The target is a BTB domain-containing protein from Rhipicephalinae, a group of ticks, and the binder is a nanobody; residues are numbered sequentially along each chain as shown.

Target sequence: MVEISGAFNYALSHDRKFSVEAFLDSGEFTDFEFRVKPEDHPHIPERKFRVHKQFLAMRNEVFYAMFFGDLAEKSEVVITDLHPDGFELLLRYLYSGKPKMKSIDDALHARFAAKKYLVQGLVDACGTYIEKNLKPDRLCSFIDYYMQSREPEMDAIAETILTSSKAPEILSSKEFNDALEETGSIHR

Starting binder sequence: EVQLLESGGGLVQAGDSLRLSCAASGRTLSNYLVGWFRQAPGKEREFVAAIVWSSGTTYYADSVKGRFTISRDNAKNTVYLQMNSLKPEDTAIYYCAAGYGLNGAPNALRLIADYWGQGTQVTVSS

Backbone model:
């Protein structure tokens, strides 16, 4: 009799829709590793995520291409353009079907990861979360992070701000205008 | 922001050679997977070749193996595609693409590349 893992028992014992997130936590049956180390932010430590290739491929066309295309090789991929929290939230969404962000920073990181990996459901969920919870004091550190790393990420943040029902409050805030002065003073 | 500018396309005869260049401006490509795609009229864009900038590891579509060679020049921030023994079937618009943080994942480049060039036409007459 094969011992059934705690992750498998959890999945079977819950009246849940098709969710196998416990196997992401336990690492059982994993066959691939992502190493996430943002190059532009060396102070953020590398995080490793062991995953299930077939499961991700069945849920997402980018992972399908990555794992089972003509040129699929290696048991690992290094990701250097995402925050590890964003990638984790992306994975947990794909495994559970539920968005798991607990802060604006989470939502911004997850939104960027979701846009890159073509996961529109998470993009939308993050946008809704940001709109409901947006405050000027939470964006300054996030803007600093993304201004140092990439312009496309800054464009995504600006789009979120400009489409928010709270845009007038944020665009007039001291925190936002102080951040904008540091990054775009030549335009002003 | 990175801008990719392809050059070197043109009209050639079957059997000829051509070298395409993809010059990147804005930032270095040191952590990018950089590749070439092509699109013939009425067809979908298809992978041709890619290079992992840091390691120099290369990937090729089966249809071009042995005829095409991808390389890069760190000093010029440029990727090259040397195309030998050209065939009429190689006629297409050739696009350069760059995807950040995709080491070992050339198949994903078409779907999630961060930057694309505007393309350069290659026409191979029979």
């Amino acid at each position: 009799m094969v011992e059934i893992s705690g992750a498998f028992n959890y999945a079977l014992s819950h009246d849940r829709k098709f969710s196998v997130e416990a196997f992401l936590d336990s690492g059982e049956f994993t066959d691939f590793e992502f190493r996430v180390k943002p190059e532009d932010h060396p102070h953020i430590p590398e995080r490793k995520f062991r995953v299930h290739k077939q499961f991700l491929a069945m849920r997402n066309e980018v992972f399908y291409a990555m794992f089972f295309g003509d040129l699929a090789e290696k048991s690992e991929v290094v990701i250097t353009d995402l925050h590890p929290d964003g990638f984790e939230l992306l994975l947990r969404y794909l495994y559970s079907g539920k968005p798991k962000m607990k802060s604006i920073d989470d939502a911004l990181h997850a939104r960027f990861a979701a846009k890159k990996y073509l996961v529109q459901g998470l993009v939308d969920a993050c946008g809704t979360y940001i709109e409901k919870n947006l405050k000027p004091d939470r964006l300054c550190s996030f803007i600093d992070y993304y201004m140092q790393s990439r312009e496309p990420e800054m464009d995504a943040i600006a789009e979120t701000i400009l489409t928010s029902s709270k845009a007038p409050e944020i665009l007039s805030s001291k925190e936002f205008n102080d951040a904008l002065e540091e990054t775009g003073s030549i335009h002003r | 922001e990175v801008q990719l500018l392809e050059s070197g396309g043109g009209l050639v005869q079957a059997g000829d050679s051509l070298r395409l260049s993809c010059a990147a401006s804005g930032r270095t490509l040191s952590n990018y997977l950089v590749g070439w795609f092509r699109q013939a009229p009425g067809k979908e864009r298809e992978f041709v070749a890619a290079i992992v900038w840091s390691s120099g590891t290369t990937y090729y579509a089966d249809s071009v193996k042995g005829r095409f060679t991808i390389s890069r020049d760190n000093a010029k921030n440029t990727v090259y595609l040397q195309m030998n023994s050209l065939k009429p079937e190689d006629t297409a618009i050739y696009y350069c693409a760059a995807g950040y943080g995709l080491n070992g994942a050339p198949n994903a480049l078409r779907l999630i590349a961060d930057y694309w060039g505007q393309g350069t036409q290659v026409t191979v007459s029979s």

Every structure here is computed, and every verdict on binding comes from a predicted interface score, not from a measurement.

Can the A105M, N107V design out-bind the parent sequence, which at this point is the starting binder?

Result: No, it is predicted to fall short. Both residues sit in CDR3. In the parent sequence, A105 rests against the target's M66, while the side chain of N107 hydrogen-bonds to the backbone of the target's A65, G69 and L71. With the substitutions in place, the model finds no dependable position for either residue. Valine has no polar group to replace asparagine's hydrogen bonds, which may be part of the problem, but the two changes were made together and can't be separated. The parent sequence stays as it was.

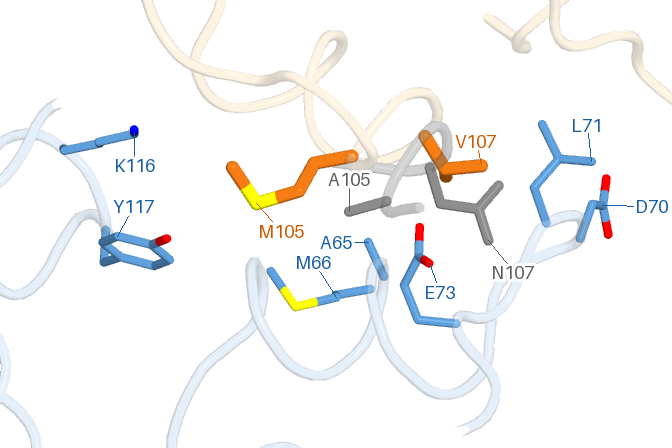
Close-up of A105M and N107V, with the old side chains in gray, the new ones in orange, and target residues including A65, M66 and L71 in blue. Each close-up shows one of several predicted models, with close polar atoms joined by dashes; a bond that most other predictions lack is treated as absent in the text.

Imagine a version of this binder that differs from the parent sequence only by Y100D and A108D, both in CDR3. How would its affinity for the target compare?

Result: Lower predicted affinity than the parent. Y100 starts out hydrogen-bonded to the target's E39 and also touches T80 and D81, with its backbone bonded to K116. A108 only grazes V62, A65 and M66. Neither aspartate is placed with any confidence. A likely reason is charge: at position 100, an acidic side chain would face a target surface that already carries E39 and D81. The pair can't be untangled, though, and neither substitution is kept.

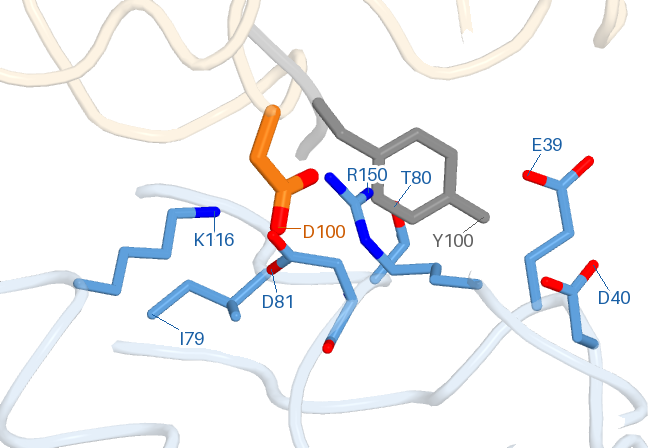
Close-up of Y100D, with target residues including E39, D40, T80 and D81.

What happens to affinity for the target when I112E is introduced into the binder?

Result: Affinity is predicted to fall. I112, near the end of CDR3, lies against the target's V62, K116 and L118. The model can't settle on a trustworthy placement for the glutamate. This substitution was made alone, so the drop belongs to it. The probable cause is that a charged side chain is a poor match for the greasy V62 and L118, and having K116 nearby doesn't appear to make up for it. The parent sequence is again unchanged.

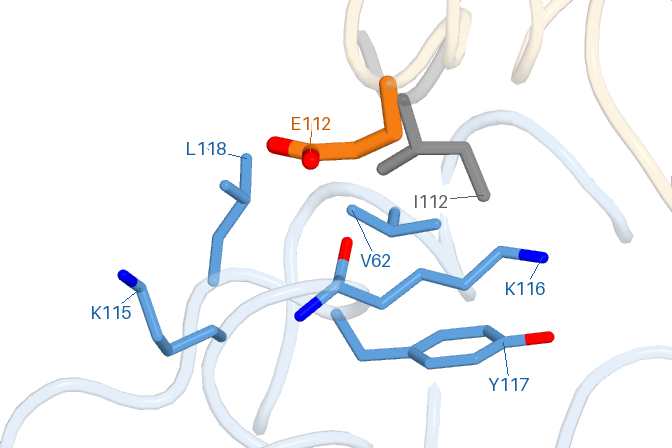
Close-up of I112E, with target residues including V62, K116 and L118.

Is the Y100R design an improvement over the parent sequence for binding the target?

Result: Yes, a large predicted improvement. The tyrosine's contacts with the target's E39 and T80 go, but R100 forms a salt bridge with D40 and lies against D81, and its backbone keeps the hydrogen bond to K116. Elsewhere in the binder, N31 gains a hydrogen bond to T80, N103 pairs backbone to backbone with V78, and A105 now touches V77. Opposite charge is the natural explanation, since arginine is positive and this part of the target is acidic. R100 becomes part of the parent sequence.

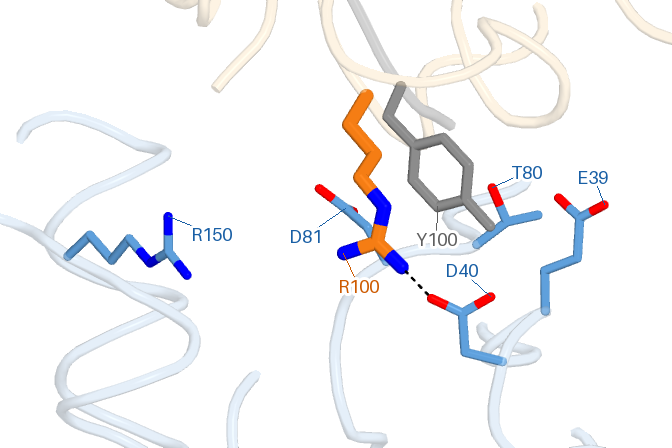
Close-up of Y100R, with target residues including E39, D40, T80 and D81.

In which direction does Y32F, a CDR1 substitution, push binding?

Result: Nowhere much; predicted binding stays about level. Y32 has no lasting contact with the target, and neither does F32. The substitution removes one hydroxyl group and keeps the aromatic ring, so with no target residue in reach, a flat outcome is unsurprising. Y32 stays in the parent sequence.

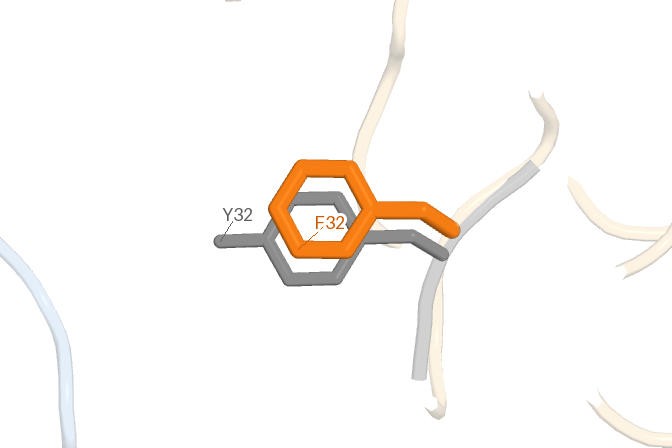
Close-up of Y32F, where no target residue is close enough to be drawn.

Can the A105S, I112F design out-bind the parent sequence, which now carries R100?

Result: No, it is predicted to fall far short. Before the change, A105 touches the target's M66 and V77, and I112 sits against V62, K116 and L118. Afterwards, neither new residue has a position the model can vouch for. Phenylalanine is as greasy as isoleucine but larger, so its size may be what this spot can't accommodate. Serine came along at the same time, however, so the blame can't be assigned. Neither substitution is carried forward.

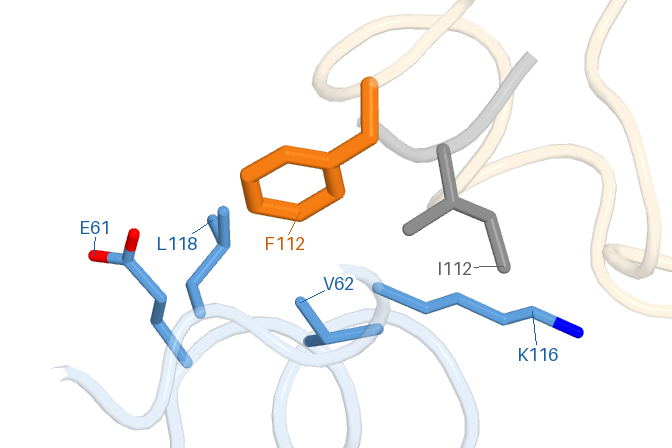
Close-up of I112F, with target residues E61, V62, K116 and L118.

Imagine a version of this binder that differs from the parent sequence only by R27E, in CDR1, and A108V, in CDR3. How would its affinity for the target compare?

Result: Higher predicted affinity than the parent. Residue 27 makes no steady contact with the target before or after. At position 108, alanine touches only M66, while valine reaches V62, A65 and M66. Nearby, the backbone of A105 gains a hydrogen bond to E73 but the residue loses its contact with V77, and the side chain of N107 picks up a hydrogen bond to the backbone of D70. A larger greasy side chain meeting a greasy patch probably helps, though R27E was never tested apart from it. Both substitutions join the parent sequence.

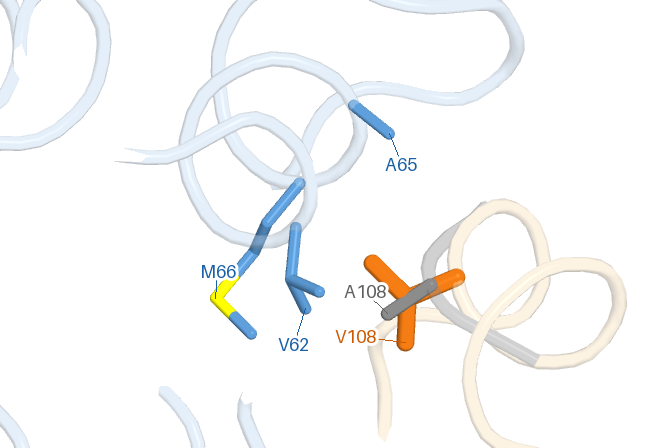
Close-up of A108V, with target residues V62, A65 and M66.

What happens to affinity for the target when R110G is introduced into the binder?

Result: Affinity is predicted to fall sharply. That is striking, because R110, in CDR3, has no steady contact with the target, and G110 has none either. Yet the whole modelled pose shifts. N31 loses its hydrogen bond to T80, G101 loses its backbone pairing with T80, and N103 no longer touches V78. The contacts show what is lost but not why. Swapping a large charged side chain for none at all may unsettle the loop itself. R110 stays.

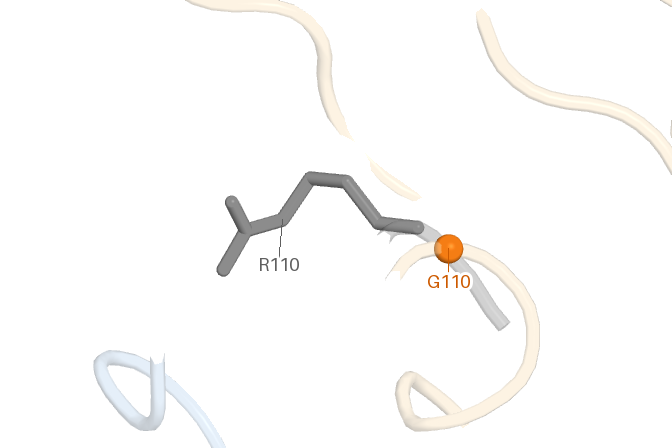
Close-up of R110G, where no target residue is close enough to be drawn.

Is the Y59K, R100K design an improvement over the parent sequence for binding the target?

Result: No, it's a large step backward by prediction. In CDR2, Y59 only brushes the target's L71 and E73, whereas K59 settles against L71. In CDR3, R100 lies against D81 with its backbone bonded to K116; K100 merely skims D40, D81 and K116. G101's backbone pairing with T80 also disappears, as does N107's contact with D70. Lysine carries the same positive charge as arginine, so charge alone may not be enough at position 100, although Y59K could share the blame. The parent sequence keeps Y59 and R100.

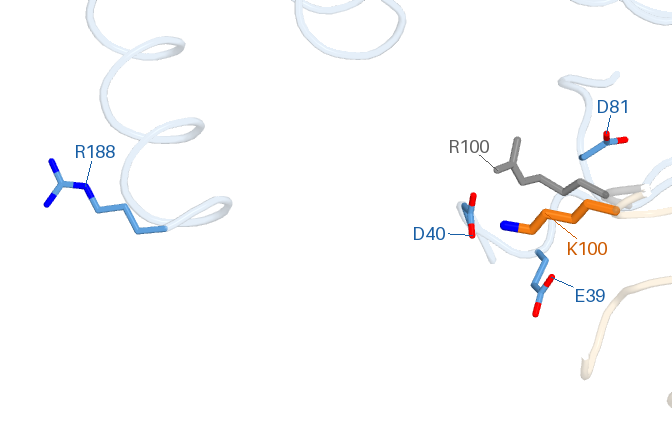
Close-up of R100K, with target residues E39, D40, D81 and R188.

In which direction do A105I and L111R, both in CDR3, push binding?

Result: Downward, and by a wide predicted margin. A105 touches the target's M66 and makes a backbone hydrogen bond to E73, while L111 rests against E61 and V62. Neither replacement is modelled in a position worth trusting. Arginine might have been expected to pair with the acidic E61, but it also gives up leucine's greasy match to V62, which may matter more. The share owed to A105I is unknown. Neither substitution is kept.

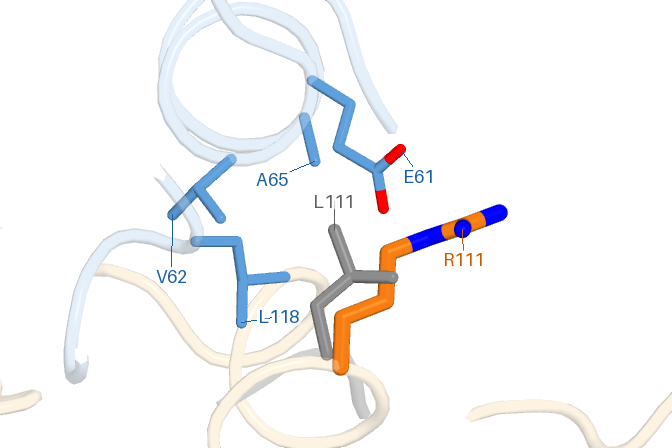
Close-up of L111R, with target residues E61, V62, A65 and L118.

Can the G101L, N107L design out-bind the parent sequence?

Result: No, it is predicted to fall far short. In CDR3, G101 works through its backbone, which hydrogen-bonds to the target's T80. N107 uses its side chain to bond to the backbone of A65 and D70. The model offers no reliable placement for either leucine. As with valine earlier, leucine can't supply the hydrogen bonds that asparagine makes, a plausible reason for at least some of the loss. The parent sequence stands.

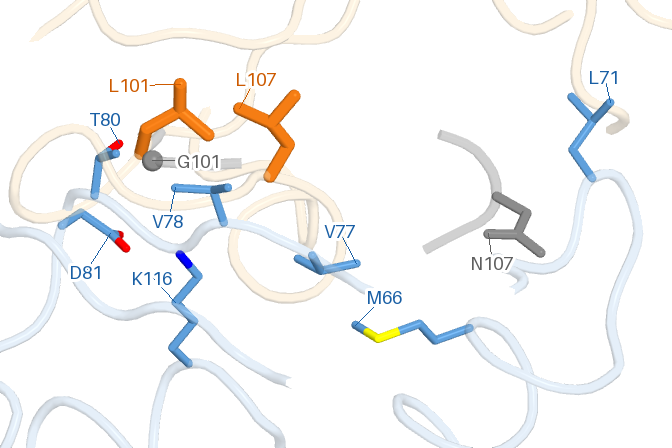
Close-up of G101L and N107L, with target residues including M66, L71, T80 and K116.

Imagine a version of this binder that differs from the parent sequence only by G101R and I112L. How would its affinity for the target compare?

Result: Much lower predicted affinity than the parent. G101 again starts with its backbone bonded to the target's T80, and I112 with its contacts to V62, K116 and L118. Confidence in both positions vanishes after the change. Arginine is far bulkier than glycine and may crowd the backbone contact at T80. Leucine is so similar to isoleucine that its part in the result is hard to judge. Neither is carried forward.

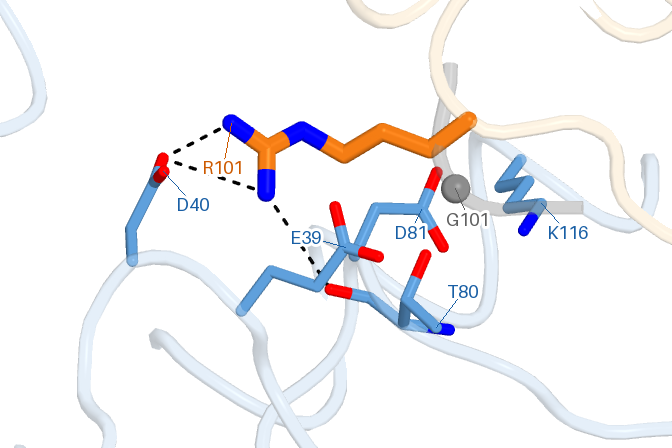
Close-up of G101R, with target residues E39, D40, T80, D81 and K116.

What happens to affinity for the target when G101T and P106D are introduced into the binder?

Result: Affinity is predicted to drop steeply. G101 loses its modelled backbone bonds to the target's T80, and P106 its contact with L71, with no clear position for either new residue. Aspartate is charged where proline was not, which suits the greasy L71 poorly. Threonine at 101 may contribute too, and the pairing hides how much. G101 and P106 both remain.

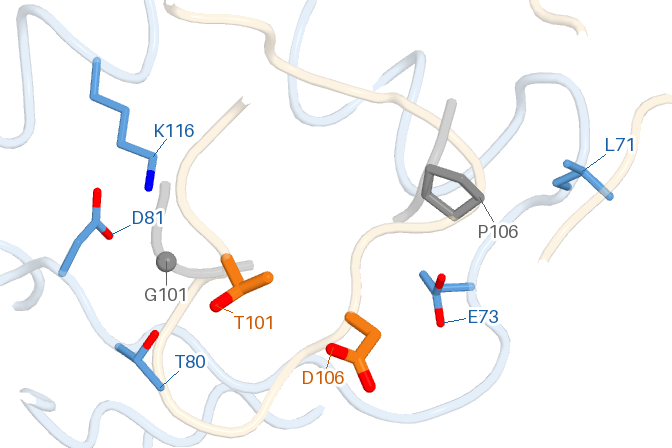
Close-up of G101T and P106D, with target residues L71, E73, T80, D81 and K116.

Is the N107I, V108Y design an improvement over the parent sequence for binding the target?

Result: No, it is predicted to be a big step backward. N107 begins with side-chain hydrogen bonds to the backbone of the target's A65 and D70, and V108 nestles against V62, A65 and M66. The model is unsure where either replacement goes. Isoleucine can't make asparagine's hydrogen bonds, and that may account for some of the loss; what the larger tyrosine adds to it can't be told. The parent sequence is unchanged.

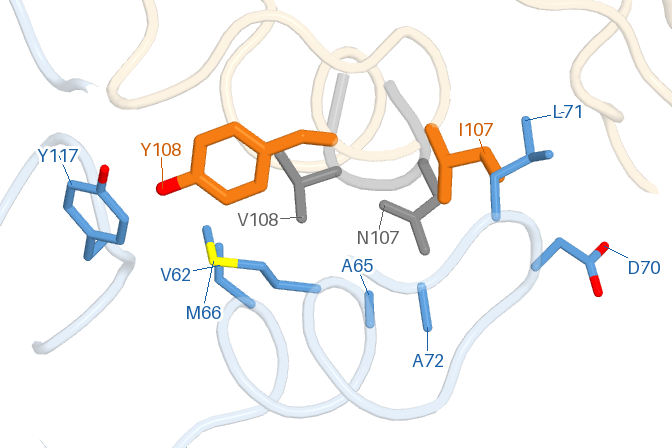
Close-up of N107I and V108Y, with target residues including V62, A65, M66 and D70.

In which direction do S55D, in CDR2, and A105L, in CDR3, push binding?

Result: Upward, by a clear predicted margin. Residue 55 has no steady contact with the target in either version. A105 touches M66 and has a backbone hydrogen bond to E73; L105 gives up that bond but lies against both M66 and V77. The traffic elsewhere is mixed: N107 swaps a hydrogen bond to the backbone of A65 for one to L71, while G101's backbone pairing with T80 and N103's contact with V78 are lost. Leucine's larger greasy surface is a reasonable explanation, but S55D was not tested separately. Both substitutions are carried forward.

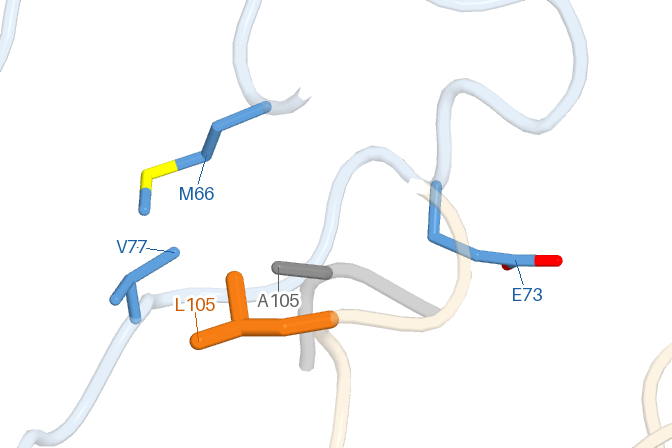
Close-up of A105L, with target residues M66, E73 and V77.

That last design is the best of the series, and it is predicted to bind far better than the starting binder. It carries five substitutions: R27E, S55D, Y100R, A105L and A108V.

Best binder sequence: EVQLLESGGGLVQAGDSLRLSCAASGETLSNYLVGWFRQAPGKEREFVAAIVWSDGTTYYADSVKGRFTISRDNAKNTVYLQMNSLKPEDTAIYYCAAGRGLNGLPNVLRLIADYWGQGTQVTVSS

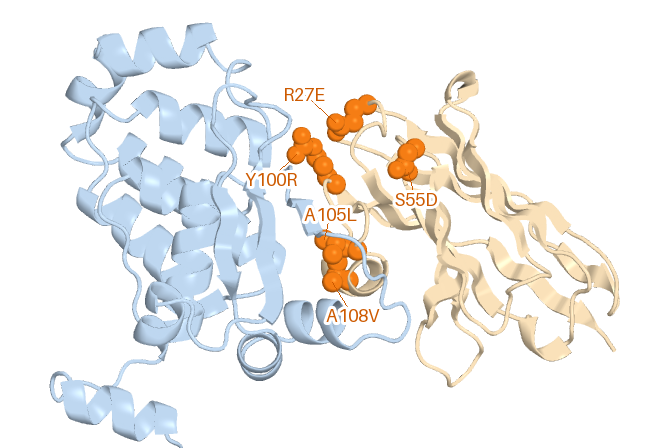
The whole complex, with the target in pale blue, the binder in pale orange, and the side chains that differ from the start shown as orange spheres.

What does this target want from a binder? The predictions favor a CDR3 that answers two kinds of surface. One is acidic, around D40 and D81. There, arginine at position 100 is the best-supported choice, having brought a large gain on its own. Aspartate and lysine both did worse, though each arrived with a second substitution.

The other surface is greasy, and it favors side chains of the right size. Valine at 108 covers V62, A65 and M66, and leucine at 105 reaches M66 and V77, but each came with a partner outside the contact area. Larger is not automatically better: designs with tyrosine at 108, or with methionine or isoleucine at 105, all lost ground, always in company. Isoleucine at 112 is worth keeping against V62 and L118. Glutamate failed there by itself, and designs with phenylalanine or leucine failed too. Leucine at 111 and proline at 106 also look best left greasy.

Position 107 wants a side chain that can hydrogen-bond to the target's backbone. Asparagine does this, and every design that put valine, leucine or isoleucine there fell back. Glycine at 101 seems best left alone, since leucine, arginine and threonine all featured in losing pairs. Finally, avoid judging a residue by its contacts alone: R110 touches nothing on the target, yet replacing it with glycine was predicted to be very costly.